Designing a minibinder for a WXG100 family protein

The target was a WXG100 family type VII secretion target from Chloroflexota: MNDDITVMDLNATEDASMMLANVFDEIQKQMAMVQMALQFIEENGRGKWLDAVRDDVDMLQLQLTESAALTADISDYLFDMVNTFRGDSEYVDGDDLEDYE

The starting design was an 83-residue minibinder: SKSKKLFAKAFAQIKEVVQKARKKAKDAYKEVYEELEKSTDPGNEASQRVLDYIKSVIDKADDDDDDDDFDDFIEKYLDADEE

Predicted starting complex, target first:
Amino acid sequence: MNDDITVMDLNATEDASMMLANVFDEIQKQMAMVQMALQFIEENGRGKWLDAVRDDVDMLQLQLTESAALTADISDYLFDMVNTFRGDSEYVDGDDLEDYE
Amino acid sequence: SKSKKLFAKAFAQIKEVVQKARKKAKDAYKEVYEELEKSTDPGNEASQRVLDYIKSVIDKADDDDDDDDFDDFIEKYLDADEE
């Protein structure tokens, strides 16, 4: 079977993994900006409305954290598949021998 | 008061940053899906698992597009809890 046809396109998959890694880095920068804005709010705010404002910012931060985690998970999944399929071959066939207990 | 206007401005910036970042992630997921779908034989099981996983992520992200309630909620909090 042709590798290009019957298996994952490894170059496209690697490019996708790298694109998502770049998106992850960008989200991390946005998380840092949100954290700085939260510090500003805490330093300058007071009272019950500060608590409500902080709760809303915490929710926004959670949404960013979720997006970052998901982006990283997909990026890592693709990267692992590329490495596995390209056969770094650090996997030695002798791994089956090392299943001894 | 002055403090509330400063905080409203900070909120608007945070909201914009968050919405842009989430949209960028969603767009990237869709782009990845489309590129891999084009590059991959539908009969390849490993590729199909990847595509299925990304598709499930996209579908979940599209459900979260109801962020409009979130925007309204934030503006309400800034105005409502002052008093």

All structures and binding effects described here were predicted by computation, and none was measured in a laboratory.

Round 1 tried Y29R+R49L, and computed binding went up. In the binder's first helix, R29 gave up the tyrosine's contact with target L20 but kept its hydrogen bonds to target T71 and the S67 backbone. In the second helix, L49 just grazed target Y77. Neither replacement could be credited alone, and both entered the incumbent, the best design so far.

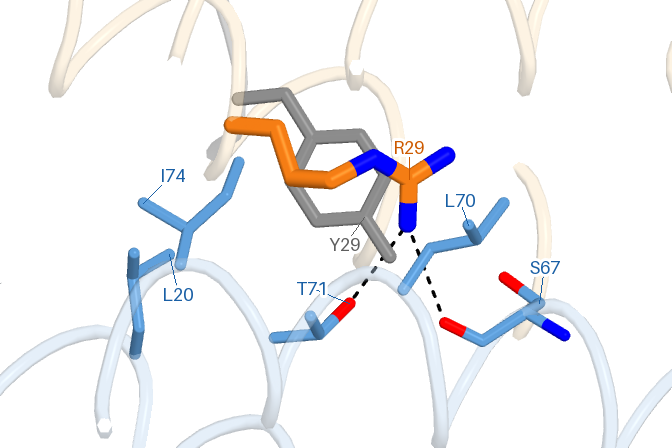
Y29R, with the old side chain gray, the new one orange, and target L20, S67, L70, T71 and I74 blue. In every panel, a dashed line is a polar contact in that particular model; only those that persist from model to model count as bonds in the text.

In round 2, I14V+L49M left computed binding about the same. Binder I14 had rested against target V34, A37 and V57, whereas the shorter valine only brushed V34, A37 and L60. M49 stayed as peripheral as the leucine. Neither replacement was kept.

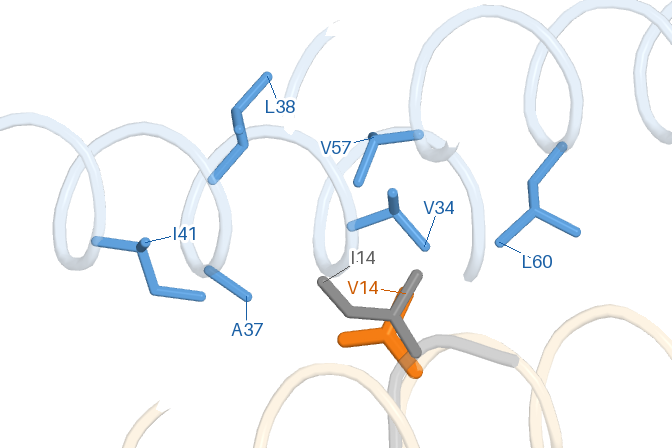
I14V beside target V34, A37, V57 and L60.

E31P, in round 3, was predicted to bind more weakly and was dropped. The glutamate had leaned on target M19, while proline found no steady partner. Proline also lacks the backbone hydrogen a helix needs, so it may have distorted the first helix.

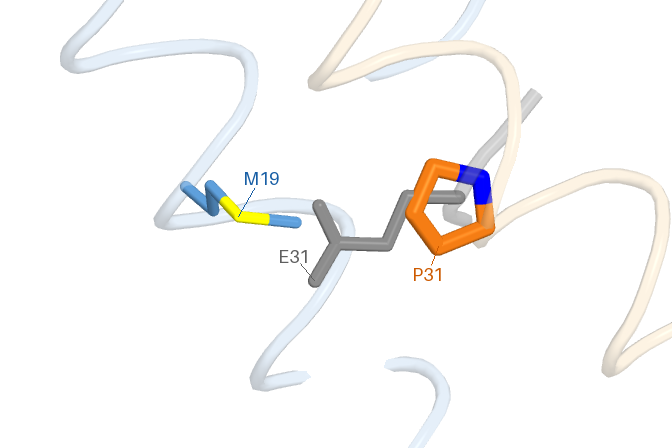
E31P beside target M19.

Round 4 brought F11L+L49I, which was predicted to be tolerated, without a gain. In the first helix, L11 met target I41 where phenylalanine had met V53 and V57, perhaps an even trade of hydrophobic contacts. I49 only skimmed target Y77. The incumbent stood.

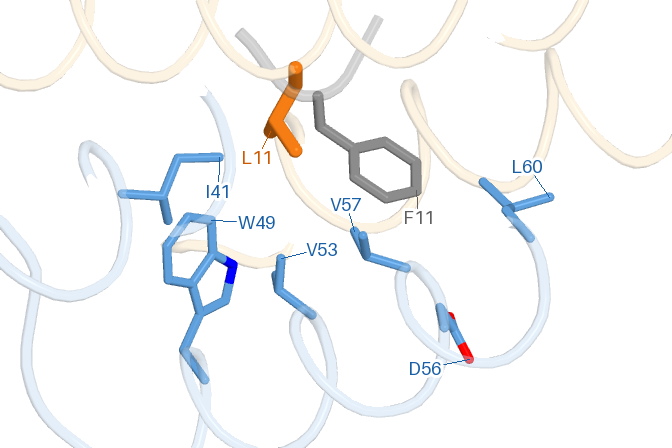
F11L among target I41, V53 and V57.

With V18Y in round 5, the design was predicted to bind much more tightly. This first-helix valine had touched target L60 and L64. Tyrosine kept both and also reached target Q63, lying against it and forming a hydrogen bond. A large ring with a polar tip probably suited this spot, where leucines bordered an amide. Y18 joined the incumbent.

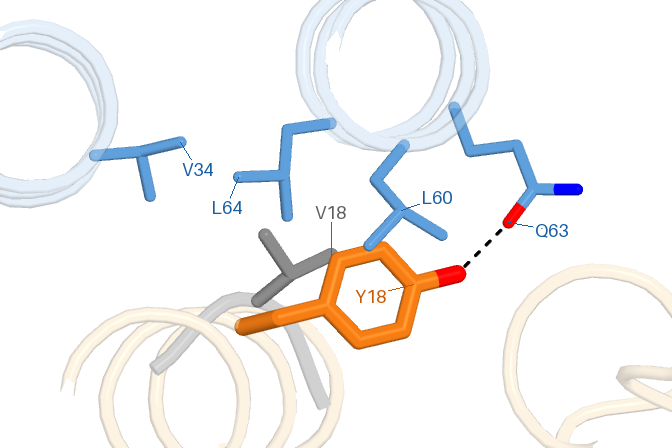
V18Y with target L60, Q63 and L64.

Round 6 combined F7K+V50A, and computed binding went down sharply. Early in the first helix, F7 had nestled among target F40, I41, N44, G45 and W49, and lysine retained only W49. In the second helix, A50 still touched target Y77 and M81. Either replacement could have cost hydrophobic burial, and both were discarded.

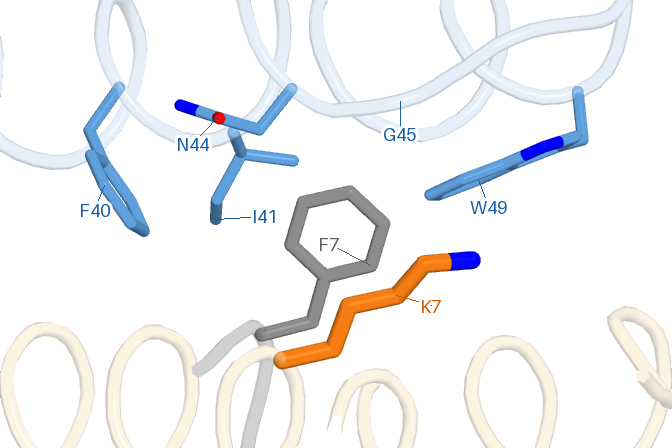
F7K with target F40, I41, N44, G45 and W49.

The predicted effect of F7L+A25G in round 7 was strongly negative. L7 held on to target I41, N44 and W49 but lost F40 and G45. G25, like the alanine, only grazed target V23, I27, S67 and T71. The missing ring or a first helix loosened by glycine might have been responsible, and the pair was set aside.

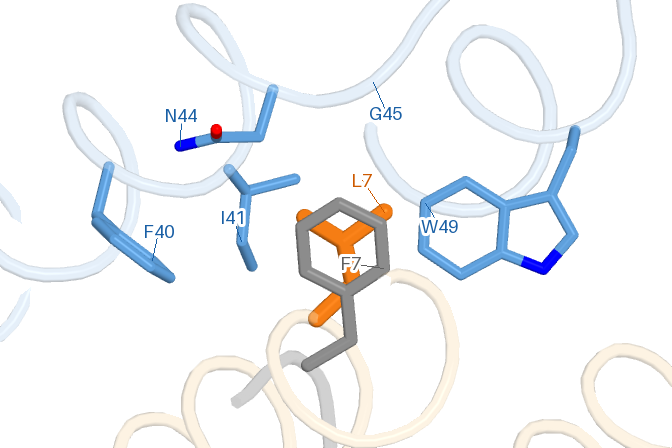
F7L with target F40, I41, N44, G45 and W49.

Round 8 tested A25V+N44Q, and computed binding held roughly steady. V25 made firmer contact with target I27 and S67, while binder loop residue 44 moved from target V7 to I5. These shifts brought no net benefit, so the incumbent remained.

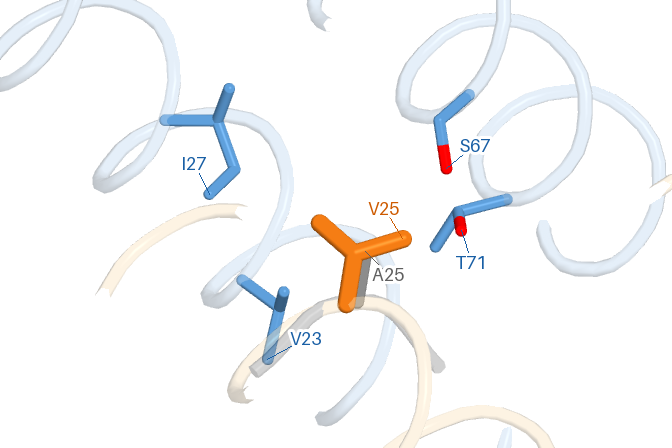
A25V facing target V23, I27, S67 and T71.

F7K+N44D made the round 9 design far less likely to bind, by the model. K7 again kept only target W49 from the phenylalanine's site. Binder D44 added hydrogen bonds to the backbone of target V7 and M8, but these apparently could not make up for the lost ring. Neither was carried forward.

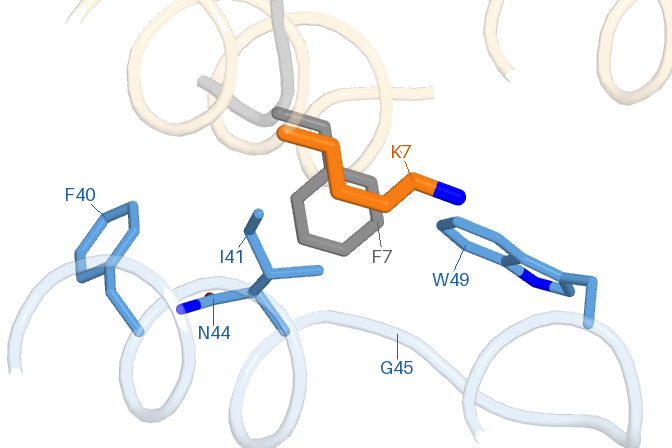
F7K near target F40, I41, N44, G45 and W49.

In round 10, V50A alone was predicted to be severely damaging and was rejected. Alanine touched target Y77 and M81 just as valine had, so the contacts did not explain the size of the loss. Valine's extra methyl groups may have filled the space more snugly. This replacement could have accounted for much of the round 6 result.

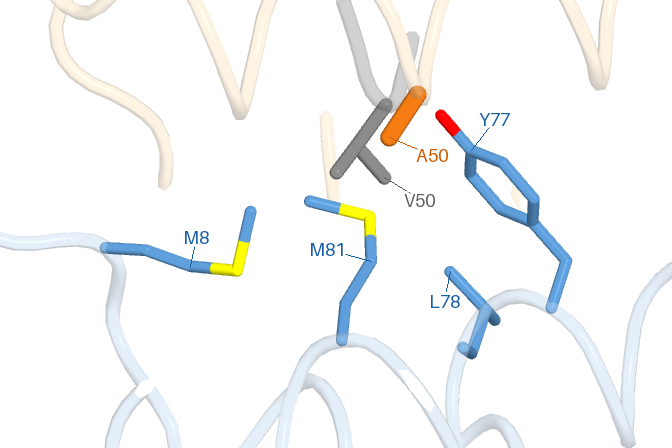
V50A against target M8, Y77, L78 and M81.

Round 11 paired D41M+D69M, and the design was predicted to bind more weakly. In the third helix, M69 stayed against target M59 but lost the aspartate's hydrogen bond to target Q63. Loop residue 41 lost its faint contact with target T6 and V7. The missing hydrogen bond was a plausible cause, though not an isolated one, and both aspartates stayed.

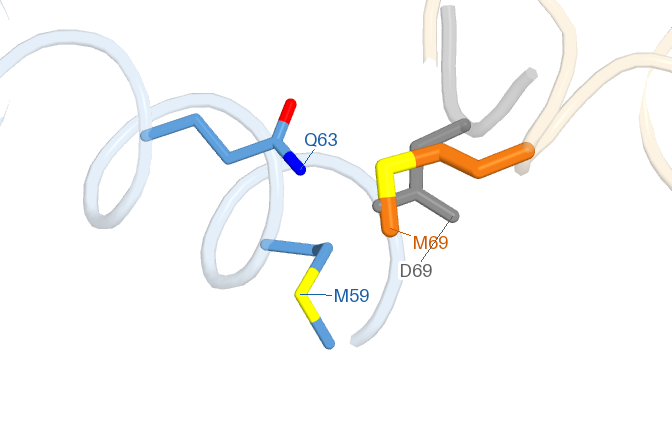
D69M with target M59 and Q63.

A21S+A25L, in round 12, was predicted to be advantageous. Where A25 had hardly reached the target, leucine settled against its I27, S67, A68 and T71. One helical turn away, S21 kept target L64 and lost Q30. Better filling at position 25 seemed the likelier explanation, although the replacements were not tested apart. Both passed into the incumbent.

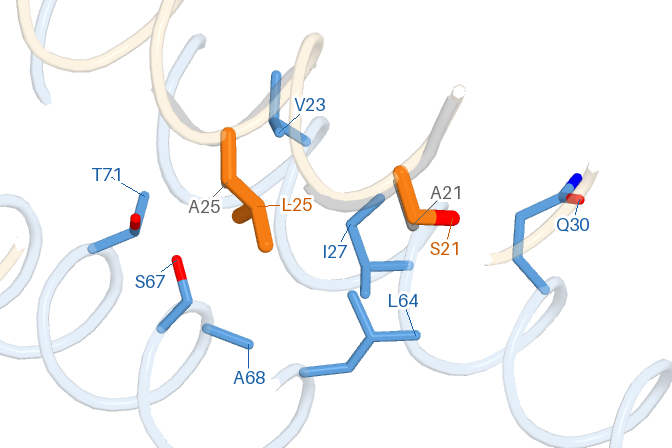
A21S+A25L among target I27, Q30, L64, S67, A68 and T71.

Round 13 introduced F11R, and computed binding fell steeply. In the incumbent, F11 lay against target I41, W49 and V53, and arginine kept only W49. Since leucine had been tolerated earlier, the site probably needed a hydrophobic side chain more than an aromatic one. F11 stayed.

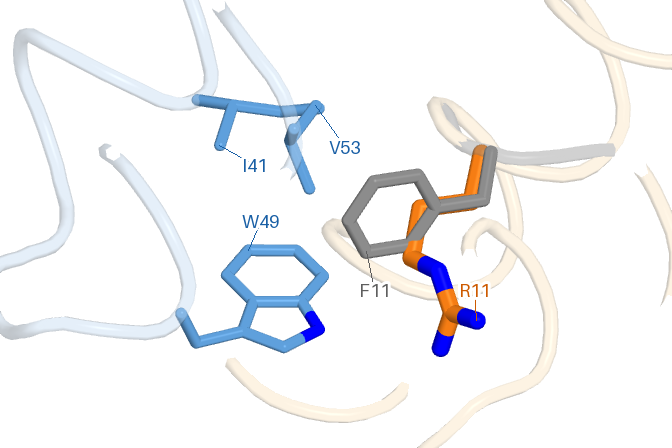
F11R with target I41, W49 and V53.

For F7R+T40N in round 14, the predicted effect was negative. R7 touched target W49 but let go of I41, N44 and G45. In the binder's loop, N40 preserved the contact with target M8 and added a hydrogen bond to the backbone of target D9. The pair was not kept.

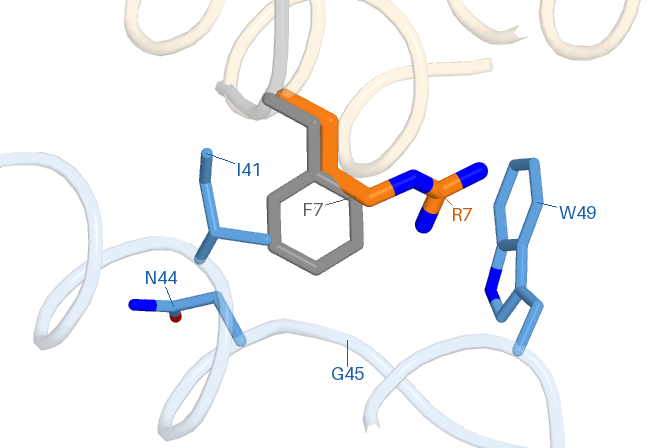
F7R with target I41, N44, G45 and W49.

Round 15 took F7R by itself, and the design was less likely to bind, by the model. Arginine met target W49 and hydrogen-bonded to the backbone of target N44, but lost I41 and G45. A flexible, charged side chain appeared to cover this largely nonpolar patch less well than the ring, and F7 remained.

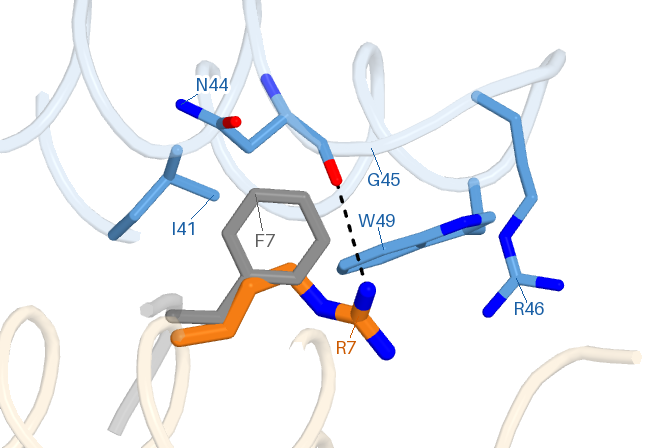
F7R near target I41, N44, G45, R46 and W49.

With R22Q+R29Q in round 16, predicted binding became much weaker. Q22 exchanged a hydrogen bond to target Q63 for one to S67 and a contact with L64. Q29 still bonded to target T71 but lost the arginine's bonds to S67 and its contact with I74. Arginine's reach or its charge, opposite an acidic target, may have mattered at either position. Both arginines were retained.

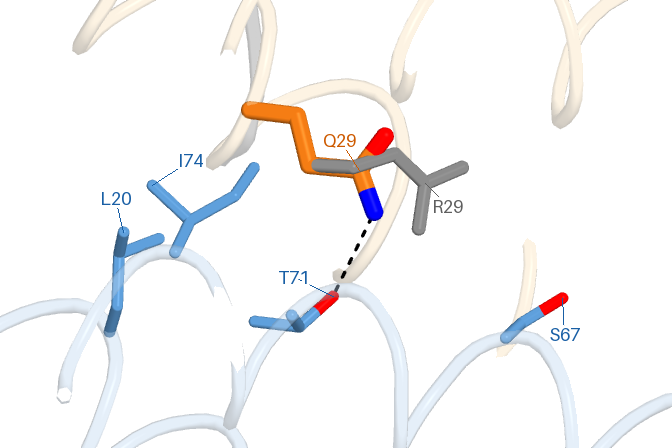
R29Q with target L20, S67, T71 and I74.

Round 17 tried L25A+V50A, which was predicted to be highly damaging. A25 fell back to glancing contacts and no longer reached target A68, while A50 lost target M8 but kept Y77 and M81. Because V50A had been so costly alone, this did not establish how much L25 contributed. The incumbent was unchanged.

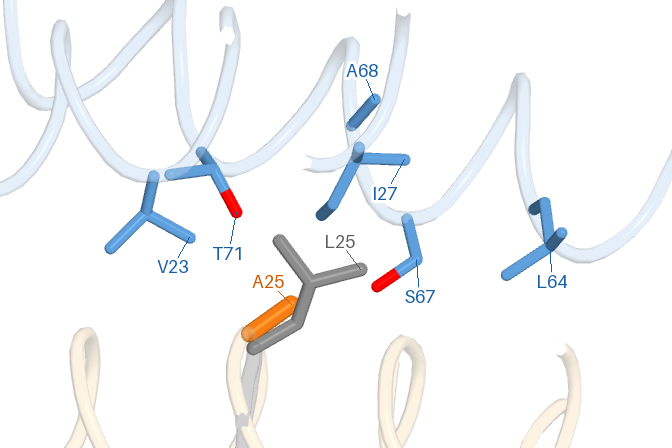
L25A facing target I27, S67, A68 and T71.

After V17T+K76L in round 18, computed binding went down. In the first helix, the more polar T17 kept target Q30 and V34 but lost M33. In the third, L76 gave up the lysine's salt bridge to target D56 and found no steady contact. Either loss could have mattered, and both replacements were dropped.

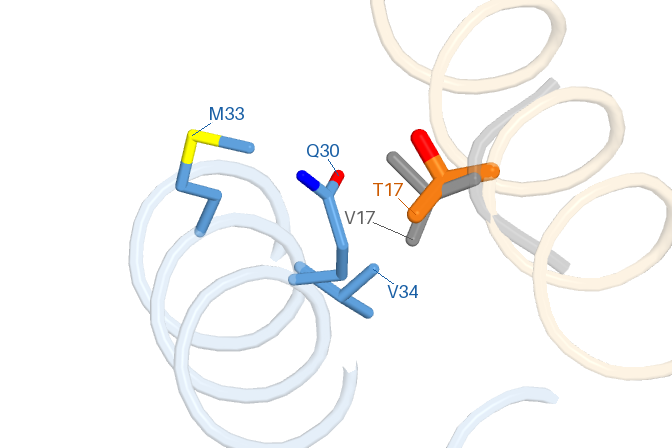
V17T with target Q30, M33 and V34.

I54F, in round 19, was predicted to bind more weakly and was not adopted. This second-helix isoleucine had touched target I74, and phenylalanine added target Y77 and L78. However, binder L36 lost target A12 and A16, suggesting that the bulky ring displaced neighboring parts of the interface.

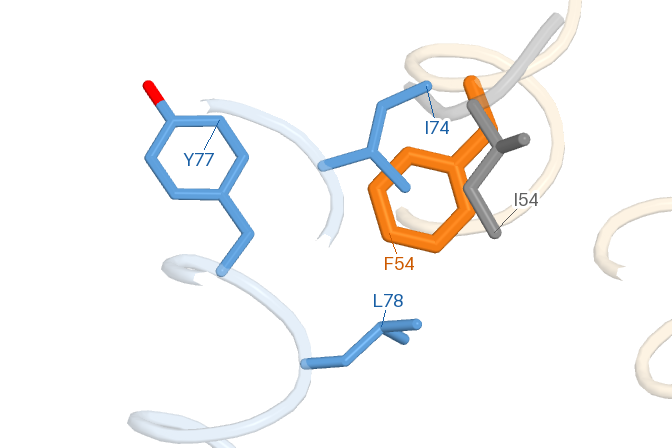
I54F against target I74, Y77 and L78.

The best design overall came from round 12. It carried V18Y+A21S+A25L+Y29R+R49L and was predicted to bind far more tightly than the start, with a confidently modelled interface.

Its sequence was: SKSKKLFAKAFAQIKEVYQKSRKKLKDARKEVYEELEKSTDPGNEASQLVLDYIKSVIDKADDDDDDDDFDDFIEKYLDADEE

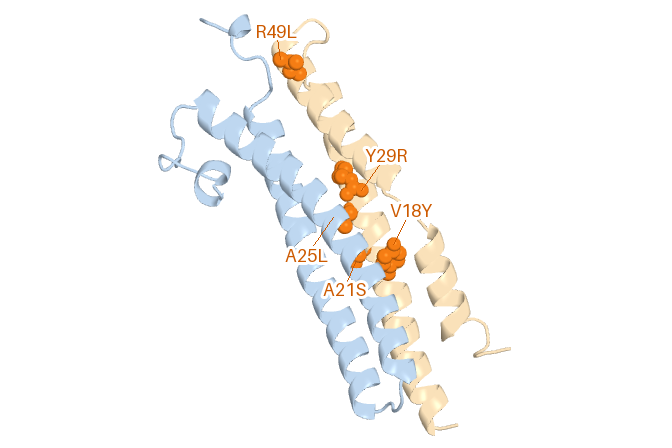
The final complex, with the target pale blue, the binder pale orange and side chains that differ from the start as orange spheres.

Against this target, the predictions favored a long first helix with a mostly hydrophobic face. That meant phenylalanine at binder position 7 and a sizeable nonpolar residue at 11, both near target I41 and W49. The clearest single gain was tyrosine at 18, spanning target L60, L64 and Q63. Paired replacements gave less direct support to leucine at 25 near target I27, and to arginines at 22 and 29 bonding with target Q63, S67 and T71.

On the second helix, the predictions favored medium, branched side chains, with valine at 50 against target Y77 and M81 and isoleucine at 54 against target I74. On the third, D69 and K76 seemed worth keeping as polar partners for target Q63 and D56. The changes to avoid in the binder were positive charge at 7 or 11, proline at 31, shrinking 50 to alanine and enlarging 54 to phenylalanine.